Editing a minibinder against a pyridoxamine 5'-phosphate oxidase family protein

The target is a pyridoxamine 5'-phosphate oxidase family protein from Ilumatobacter sp.

Target sequence: MTTDPSRPLPELMKGGTTLMVATRSADGEVDSRPLTVADVSGSTIRILIDTTADWARQLTDGDWTHVTLCDTRSNDFASLTGTFTTTTDPAEIDELWNPFAGAYFDDGRESVGIAVMDIAPERGEYWDSPSGRIGSLISLVKAKLGDGEDSGEHGDVSV

Starting binder sequence: SLEEKLKKVYDLIKNPEDRKFFLDLLAFGLKNGIDSPKMMAAVRRYFKKRGRNNEELIKAIEEFLEEFEGVEDPEEMMKAIEELKKEQ

A model of the two together, with the target as the first chain:
């Protein structure tokens, strides 16, 4: 029919995508680090993390997070704000295990501190070029509306 | 062919677990998108942590991954990967 400026989250990122993930420390400062997406399930970004890392020692379920996608090879960019939860459920870790995790964690699956960080974006914007070339800046996906109406030439990330 | 080059690198990797890592990494890239610099960073970390990062092997993998990013027939490459997995 007409082009829909909304894009579902799985169209923006997938397993293997590198994101800058920002969190707040106990003193209120925002810090970010690169993390690799393990999977995108509906509107949830799932990442395997090392809870022994300094940034991850103070994570509290429900806290604020911000996610940046910057892929200059495909000319895809996104800025997403939301919250996260964590789990250490072995079945979920096994489900998400992949070769990048195998390379990252020193003792592989037996490593101490493996957890799943589930990020639930609540709002965001994206920019892309359909051809992967430098082109017109594109817009917003309407995450909360989910229908693309009145987004015009741009939309919010769909969640 | 790229499949012949894959076999040559596979043969250089002696350890069965390392072969599995390598083949799984290639299959993951075919399914999710090939990013040879990111894949090579994973290879370097994997082999270094296990003490099997000899220079000849790492260079061979790097040269393969540069060509792998330009693979013209991903389905044929996936078939080649799956055949090597069966030999394990």

Nothing here is measured: all structures and effects on binding are computed predictions.

Problem. If the starting binder carries F21H, D35N and K38L, does its predicted binding get stronger?

Solution. No, it is predicted to weaken greatly. In the parent, meaning the best design so far, F21 rests on target P99 and A103, D35 forms a salt bridge with target R73, and K38 hydrogen-bonds to target T18 and T36 while lying against F100. The edited binder has no reliable placement, and the blame cannot be divided among its edits.

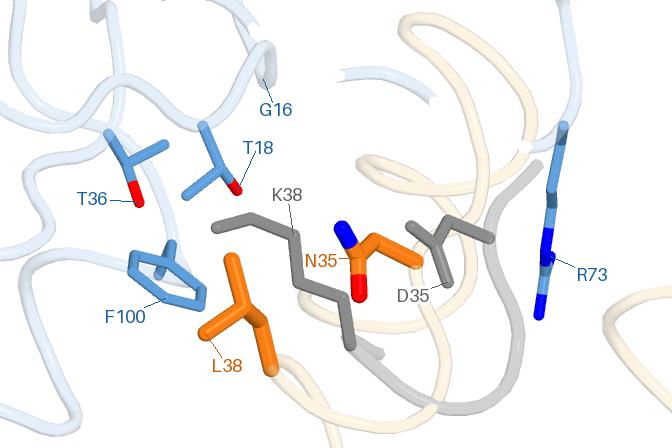
Binder edits K38L and D35N near target T18, T36, R73 and F100, with old side chains gray, new ones orange and target residues blue. Only one of the repeated predictions is pictured each time, with dashes for its possible hydrogen bonds; the text goes by what most predictions agree on, which may be fewer bonds.

Problem. Is the design with F21H alone predicted to be a stronger binder than the parent?

Solution. No, it is predicted to be far weaker. Replacing the phenyl ring on target P99 and A103 is enough to leave the binder's position uncertain. Histidine is smaller and more polar, so it probably covers these nonpolar side chains poorly.

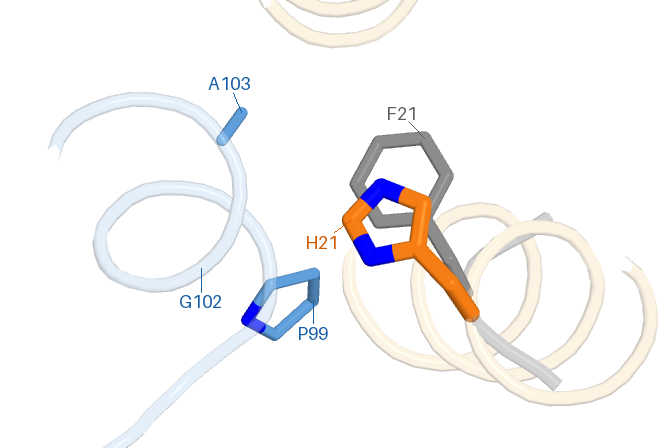
Binder edit F21H, overlaid on the parent's pose, beside target P99, G102 and A103.

Problem. Good or bad for predicted binding: K49E?

Solution. Very bad. Binder K49 lies against target D106 and makes a salt bridge with it, whereas the glutamate design finds no convincing fit. Reversing the charge likely turns an attraction into a repulsion.

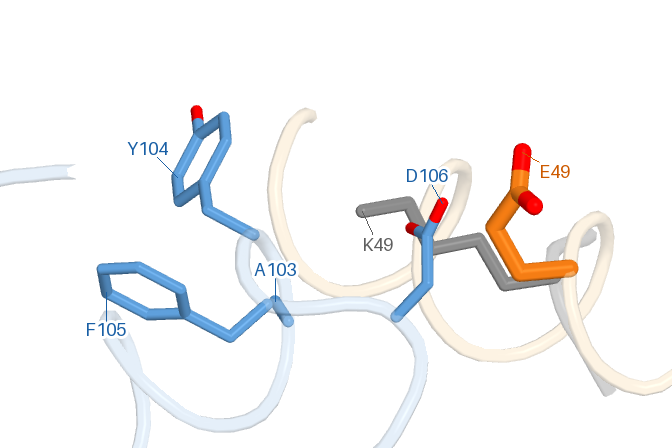
Binder edit K49E with target A103, Y104, F105 and D106.

Problem. Which direction does the computed affinity move with L25A and E69D?

Solution. Sharply downward. The parent's L25 sits on target P99 and F100, and its E69 pairs with target R73. With both shortened, no dependable complex emerges. Alanine may leave a hydrophobic gap and aspartate may fall short of the arginine, but neither edit is tested alone.

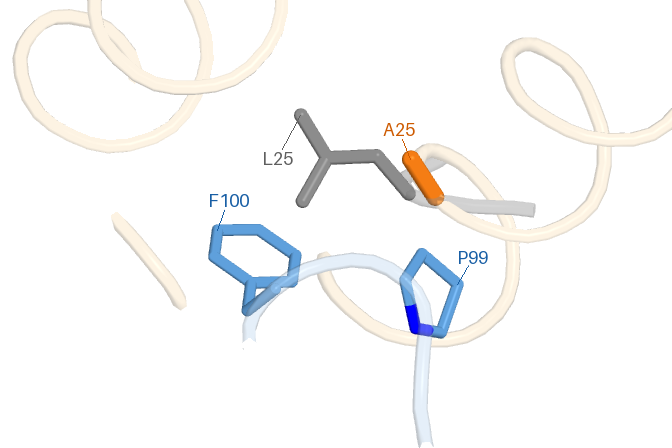
Binder edit L25A next to target P99 and F100.

Problem. Is predicted binding lower or higher after F21L, F28G and A42D?

Solution. Much lower. In the parent, F21 meets target P99 and A103, F28 spans target G15, G16, N98, P99 and F100, and A42 touches target F100. The new design cannot be placed with confidence. Possible causes include the lost ring at position 21, a helix-loosening glycine that offers no side chain, and a charge beside target F100.

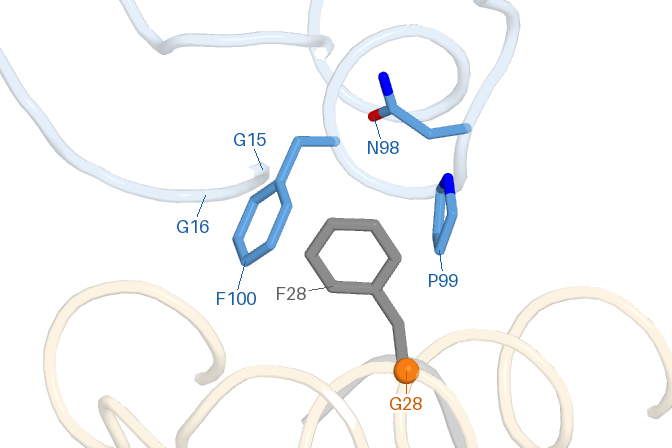
Binder edit F28G, overlaid on the parent's pose, with target G15, G16, N98, P99 and F100.

Problem. Is the design with I34V and G70Y expected to be a poorer binder than the parent?

Solution. No, it is expected to bind better, and it becomes the new parent. In a binder loop, I34 only grazes target R73, while V34 settles against target F100. Binder G70 has no lasting contact, and Y70 just brushes R73. The added hydrophobic contact may help, though the credit belongs to the pair of edits.

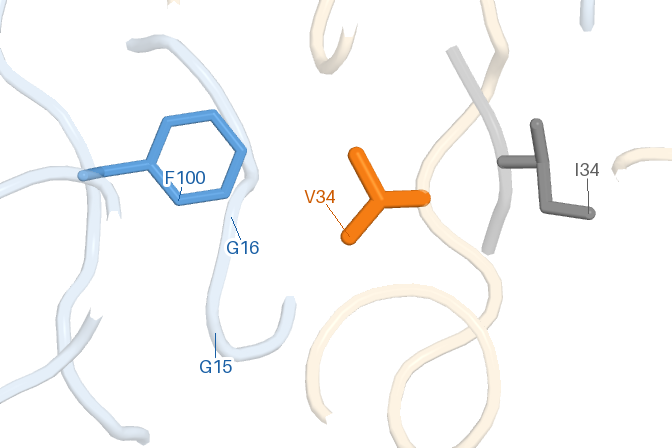
Binder edit I34V near target G15, G16 and F100.

Problem. If this parent takes on M39A and R45I, does its modelled binding get stronger?

Solution. No, modelled binding weakens instead. Binder position 39 skims target F100 either way. Binder R45 lies on target A103 and Y104 and hydrogen-bonds to their backbone, whereas I45 keeps only the packing against Y104. Binder V34 also leaves target F100, and binder D35 leaves R73. Isoleucine's side chain cannot donate hydrogen bonds, a plausible cost, although M39A may contribute.

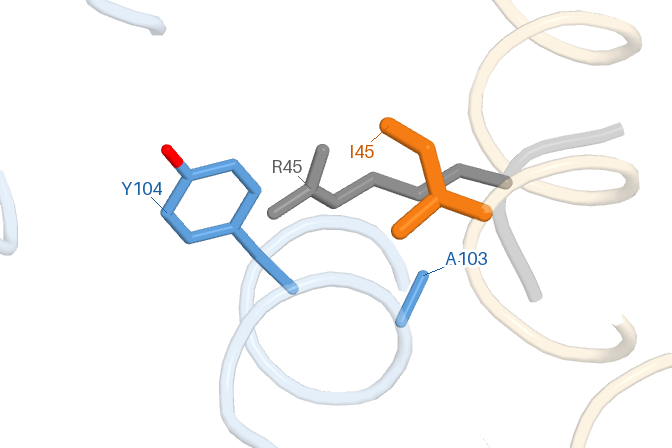
Binder edit R45I beside target A103 and Y104.

Problem. Is the design with K38M and M39Y predicted to be a stronger binder than the parent?

Solution. No, it is predicted to be weaker. Binder M38 touches target T36 but lacks lysine's hydrogen bonds to T18 and T36 and its contact with F100. Binder Y39 now leans on target F100 and binder D24 on P99, while binder F21, F28 and D35 lose their packing on target P99, G15 and R73, respectively. The new contacts apparently fail to repay the losses.

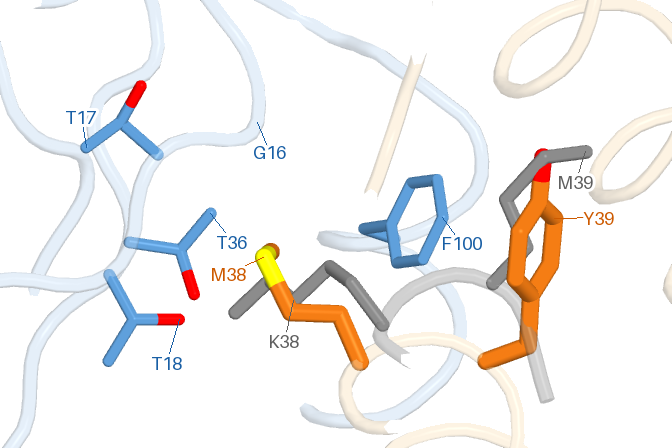
Binder edits K38M and M39Y with target G16, T18, T36 and F100.

Problem. Good or bad for computed binding: L25Y with Y46N?

Solution. Bad, by a wide margin. The parent's L25 fits against target P99 and F100, and its Y46 against target A103. The edited design has no well-defined position. Tyrosine could crowd the leucine's space, and asparagine could leave A103 uncovered.

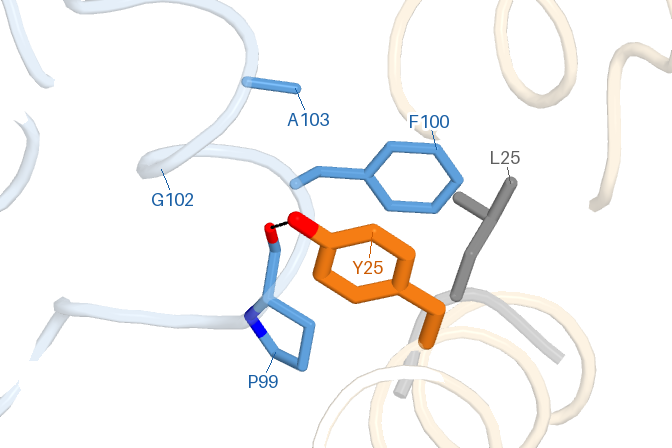
Binder edit L25Y near target P99, F100, G102 and A103.

Problem. Which direction does the predicted affinity move with F21M and D24P?

Solution. Steeply downward. Binder F21 covers target P99 and A103, and binder D24 only just reaches P99. After the edits, no trustworthy arrangement appears. Methionine gives up the flat ring, while proline lacks a backbone amide hydrogen and may distort the binder's second helix. Either could be responsible.

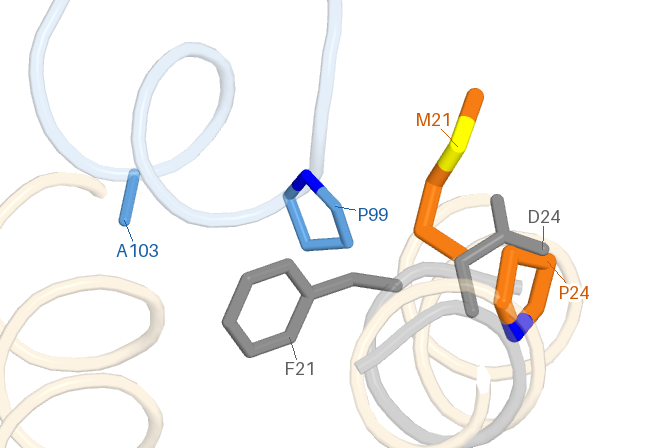
Binder edits F21M and D24P, overlaid on the parent's pose, with target P99 and A103.

Problem. Is modelled binding lower or higher after K38I?

Solution. Far lower. Binder I38 still contacts target F100, but the hydrogen bonds to target T18 and T36 vanish. Binder D24 also replaces F21 against target P99. This single edit suggests that hydrophobic contact is insufficient here: lysine offers both a carbon chain for the ring and an amino group for the threonines.

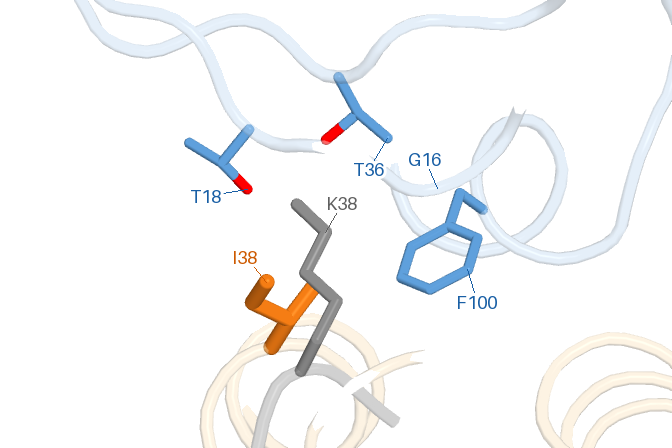
Binder edit K38I among target G16, T18, T36 and F100.

Problem. Is the N53D design predicted to be a poorer binder than the parent?

Solution. Yes, the prediction is poorer binding. Neither side chain at this binder loop position holds on to the target. Elsewhere, binder R50 gains a hydrogen bond to the backbone of target D106, while binder V34 and D35 come away from target F100 and R73, respectively. The contacts give no direct explanation.

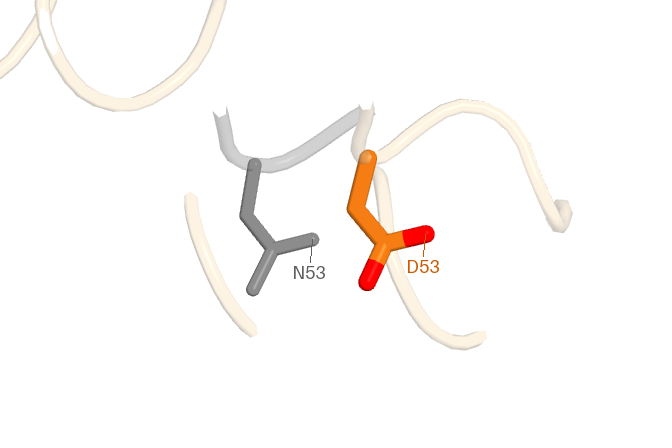
Binder edit N53D, with no target residue close enough to be drawn.

Problem. If the binder carries L25Y, K38Q and K49F, does its predicted binding get stronger?

Solution. No, it is predicted to weaken severely. The edits touch the parent's packing on target P99 and F100, its hydrogen bonds to target T18 and T36, and its salt bridge with target D106. No credible docking remains. Extra bulk at position 25 or the removal of either positive charge could account for this.

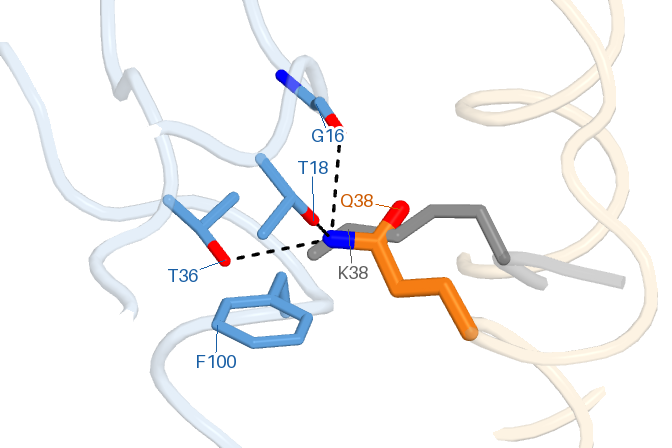
Binder edit K38Q with target G16, T18, T36 and F100.

Problem. Is the design with N32G and A42M expected to be a stronger binder than the parent?

Solution. No, it is expected to be much weaker. Binder N32 lies against target K14 and G15, with a backbone hydrogen bond to K14, and binder A42 sits on target F100. Where the new design would sit is unclear. Methionine may be too large for alanine's space, or glycine may loosen the second helix.

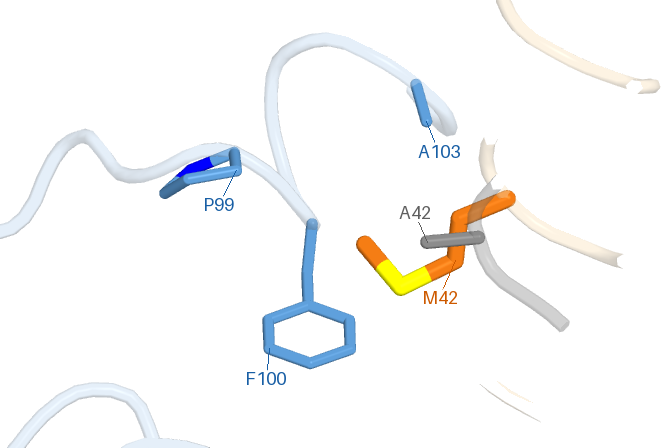
Binder edit A42M beside target P99, F100 and A103.

Problem. Good or bad for predicted binding: D35P?

Solution. Very bad in this parent. Binder D35 rests against target R73, whereas P35 makes no persistent contact. Binder D24 takes over from F21 on target P99, and binder K38 gains a hydrogen bond to the backbone of target G16. Proline restricts the backbone, and with these neighbors it may hold the loop in an unhelpful shape.

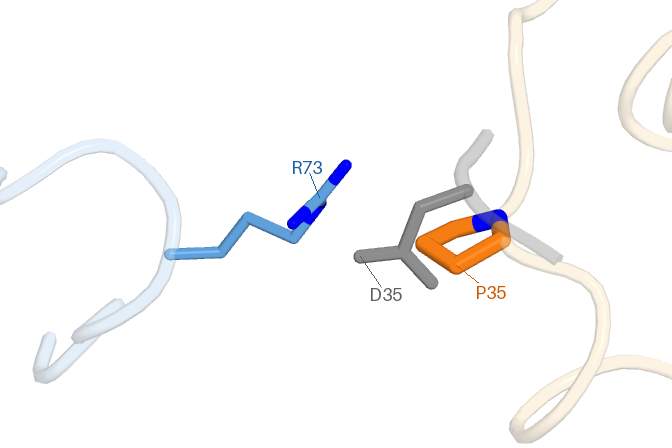
Binder edit D35P near target R73.

Problem. Which direction does the computed affinity move with F21W?

Solution. Upward, and this design becomes the parent. Binder F21 contacts target P99 and A103. W21 gives up A103 but stays on P99 and adds a hydrogen bond to its backbone. Tryptophan probably succeeds by combining a broad nonpolar face with a ring NH donor. Histidine can also donate, but offers much less hydrophobic surface.

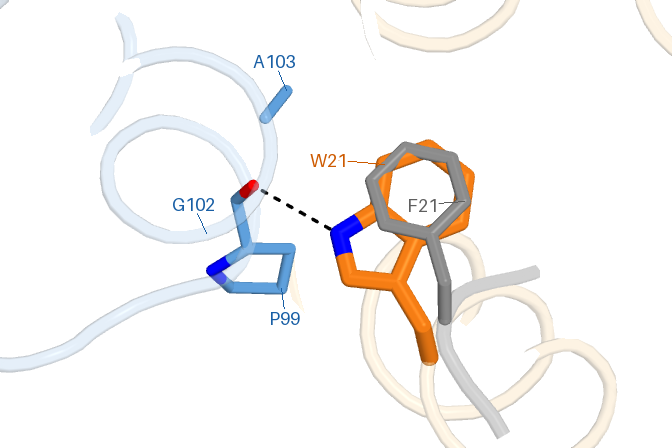
Binder edit F21W with target P99, G102 and A103.

Problem. Is predicted binding lower or higher after W21N, N32H and K38N?

Solution. Drastically lower. All the replaced residues combine packing with hydrogen bonding: W21 bonds to target P99, N32 through backbone to target K14, and K38 to target T18 and T36. The resulting complex is too uncertain to read. Asparagine likely lacks tryptophan's surface and lysine's reach, and the share of N32H is unknown.

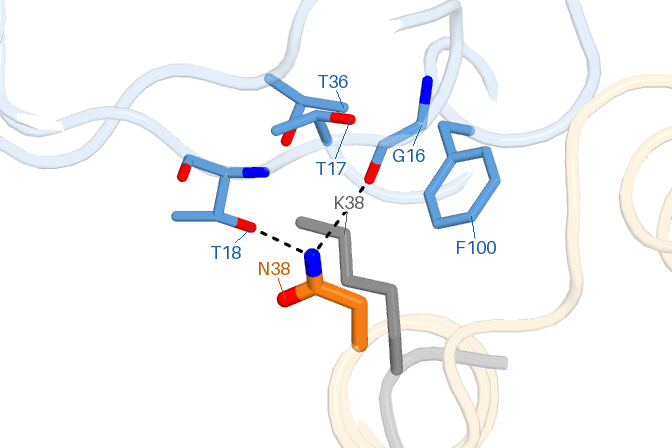
Binder edit K38N near target G16, T18, T36 and F100.

Problem. Is the design with F28L, D35P and S36A predicted to be a poorer binder than the parent?

Solution. No, it is predicted to bind better, and all three edits are kept. Binder F28 reaches target G15, N98, P99 and F100, while L28 meets only F100. Binder P35 stays against target R73 without aspartate's salt bridge, and A36 drops serine's faint touch on R73. Binder N32 trades packing on target G15 for a hydrogen bond to its backbone.

These mostly reduced contacts do not readily explain the gain. Since D35P alone is very harmful in the earlier parent, its effect probably depends on context, which here includes binder W21, L28 and A36.

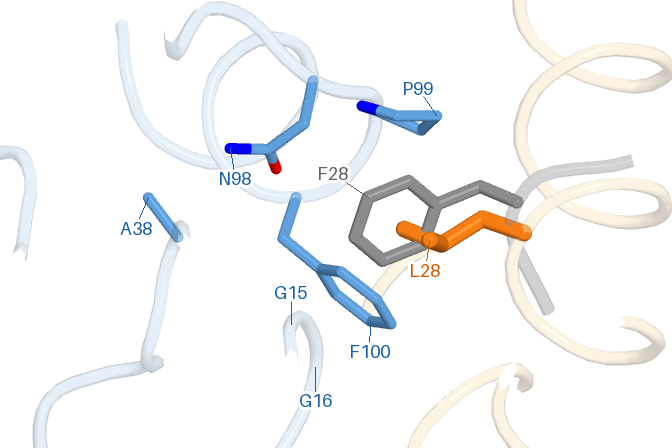
Binder edit F28L with target G15, G16, N98, P99 and F100.

This last design is the best overall. It carries F21W, F28L, I34V, D35P, S36A and G70Y, has a confidently modelled interface, and is predicted to bind far better than the start.

Final binder sequence: SLEEKLKKVYDLIKNPEDRKWFLDLLALGLKNGVPAPKMMAAVRRYFKKRGRNNEELIKAIEEFLEEFEYVEDPEEMMKAIEELKKEQ

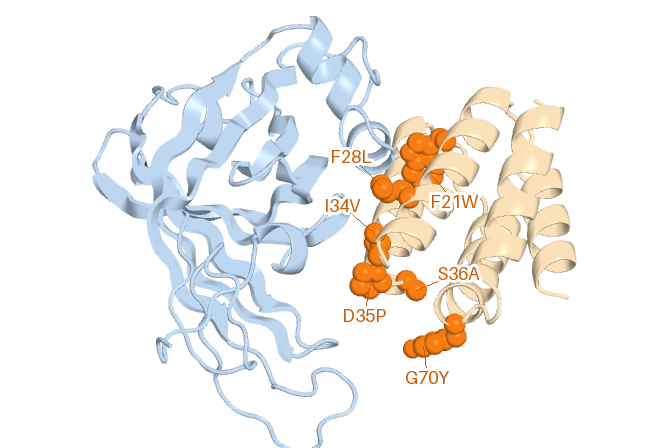
The whole final complex, with the target pale blue, the binder pale orange and the side chains that differ from the start as orange spheres.

The predictions favor a binder that covers target P99 and F100 with nonpolar side chains. Binder W21 and L25 meet P99, with the tryptophan also bonding to its backbone, while binder L25, L28, V34 and the small A42 surround F100.

Around that patch, they favor long, positively charged binder side chains: K38 for target T18 and T36, K49 for target D106 and, on less direct evidence, R45 for the backbone of target A103 and Y104. In the final model, binder N32 and R50 bond to the backbone of target G15 and G102, respectively, binder Y46 covers target A103, and binder P35, E69 and Y70 engage target R73.

Single edits argue against a small polar ring at binder position 21, a purely hydrophobic side chain at 38, and an acid at 49 or 53. Combined edits cast less certain doubt on shrinking or enlarging L25, adding bulk or charge at 42, and putting glycine or proline in the second helix. Proline at 35 is favored only in the company of other edits, so it is best judged together with its neighbors.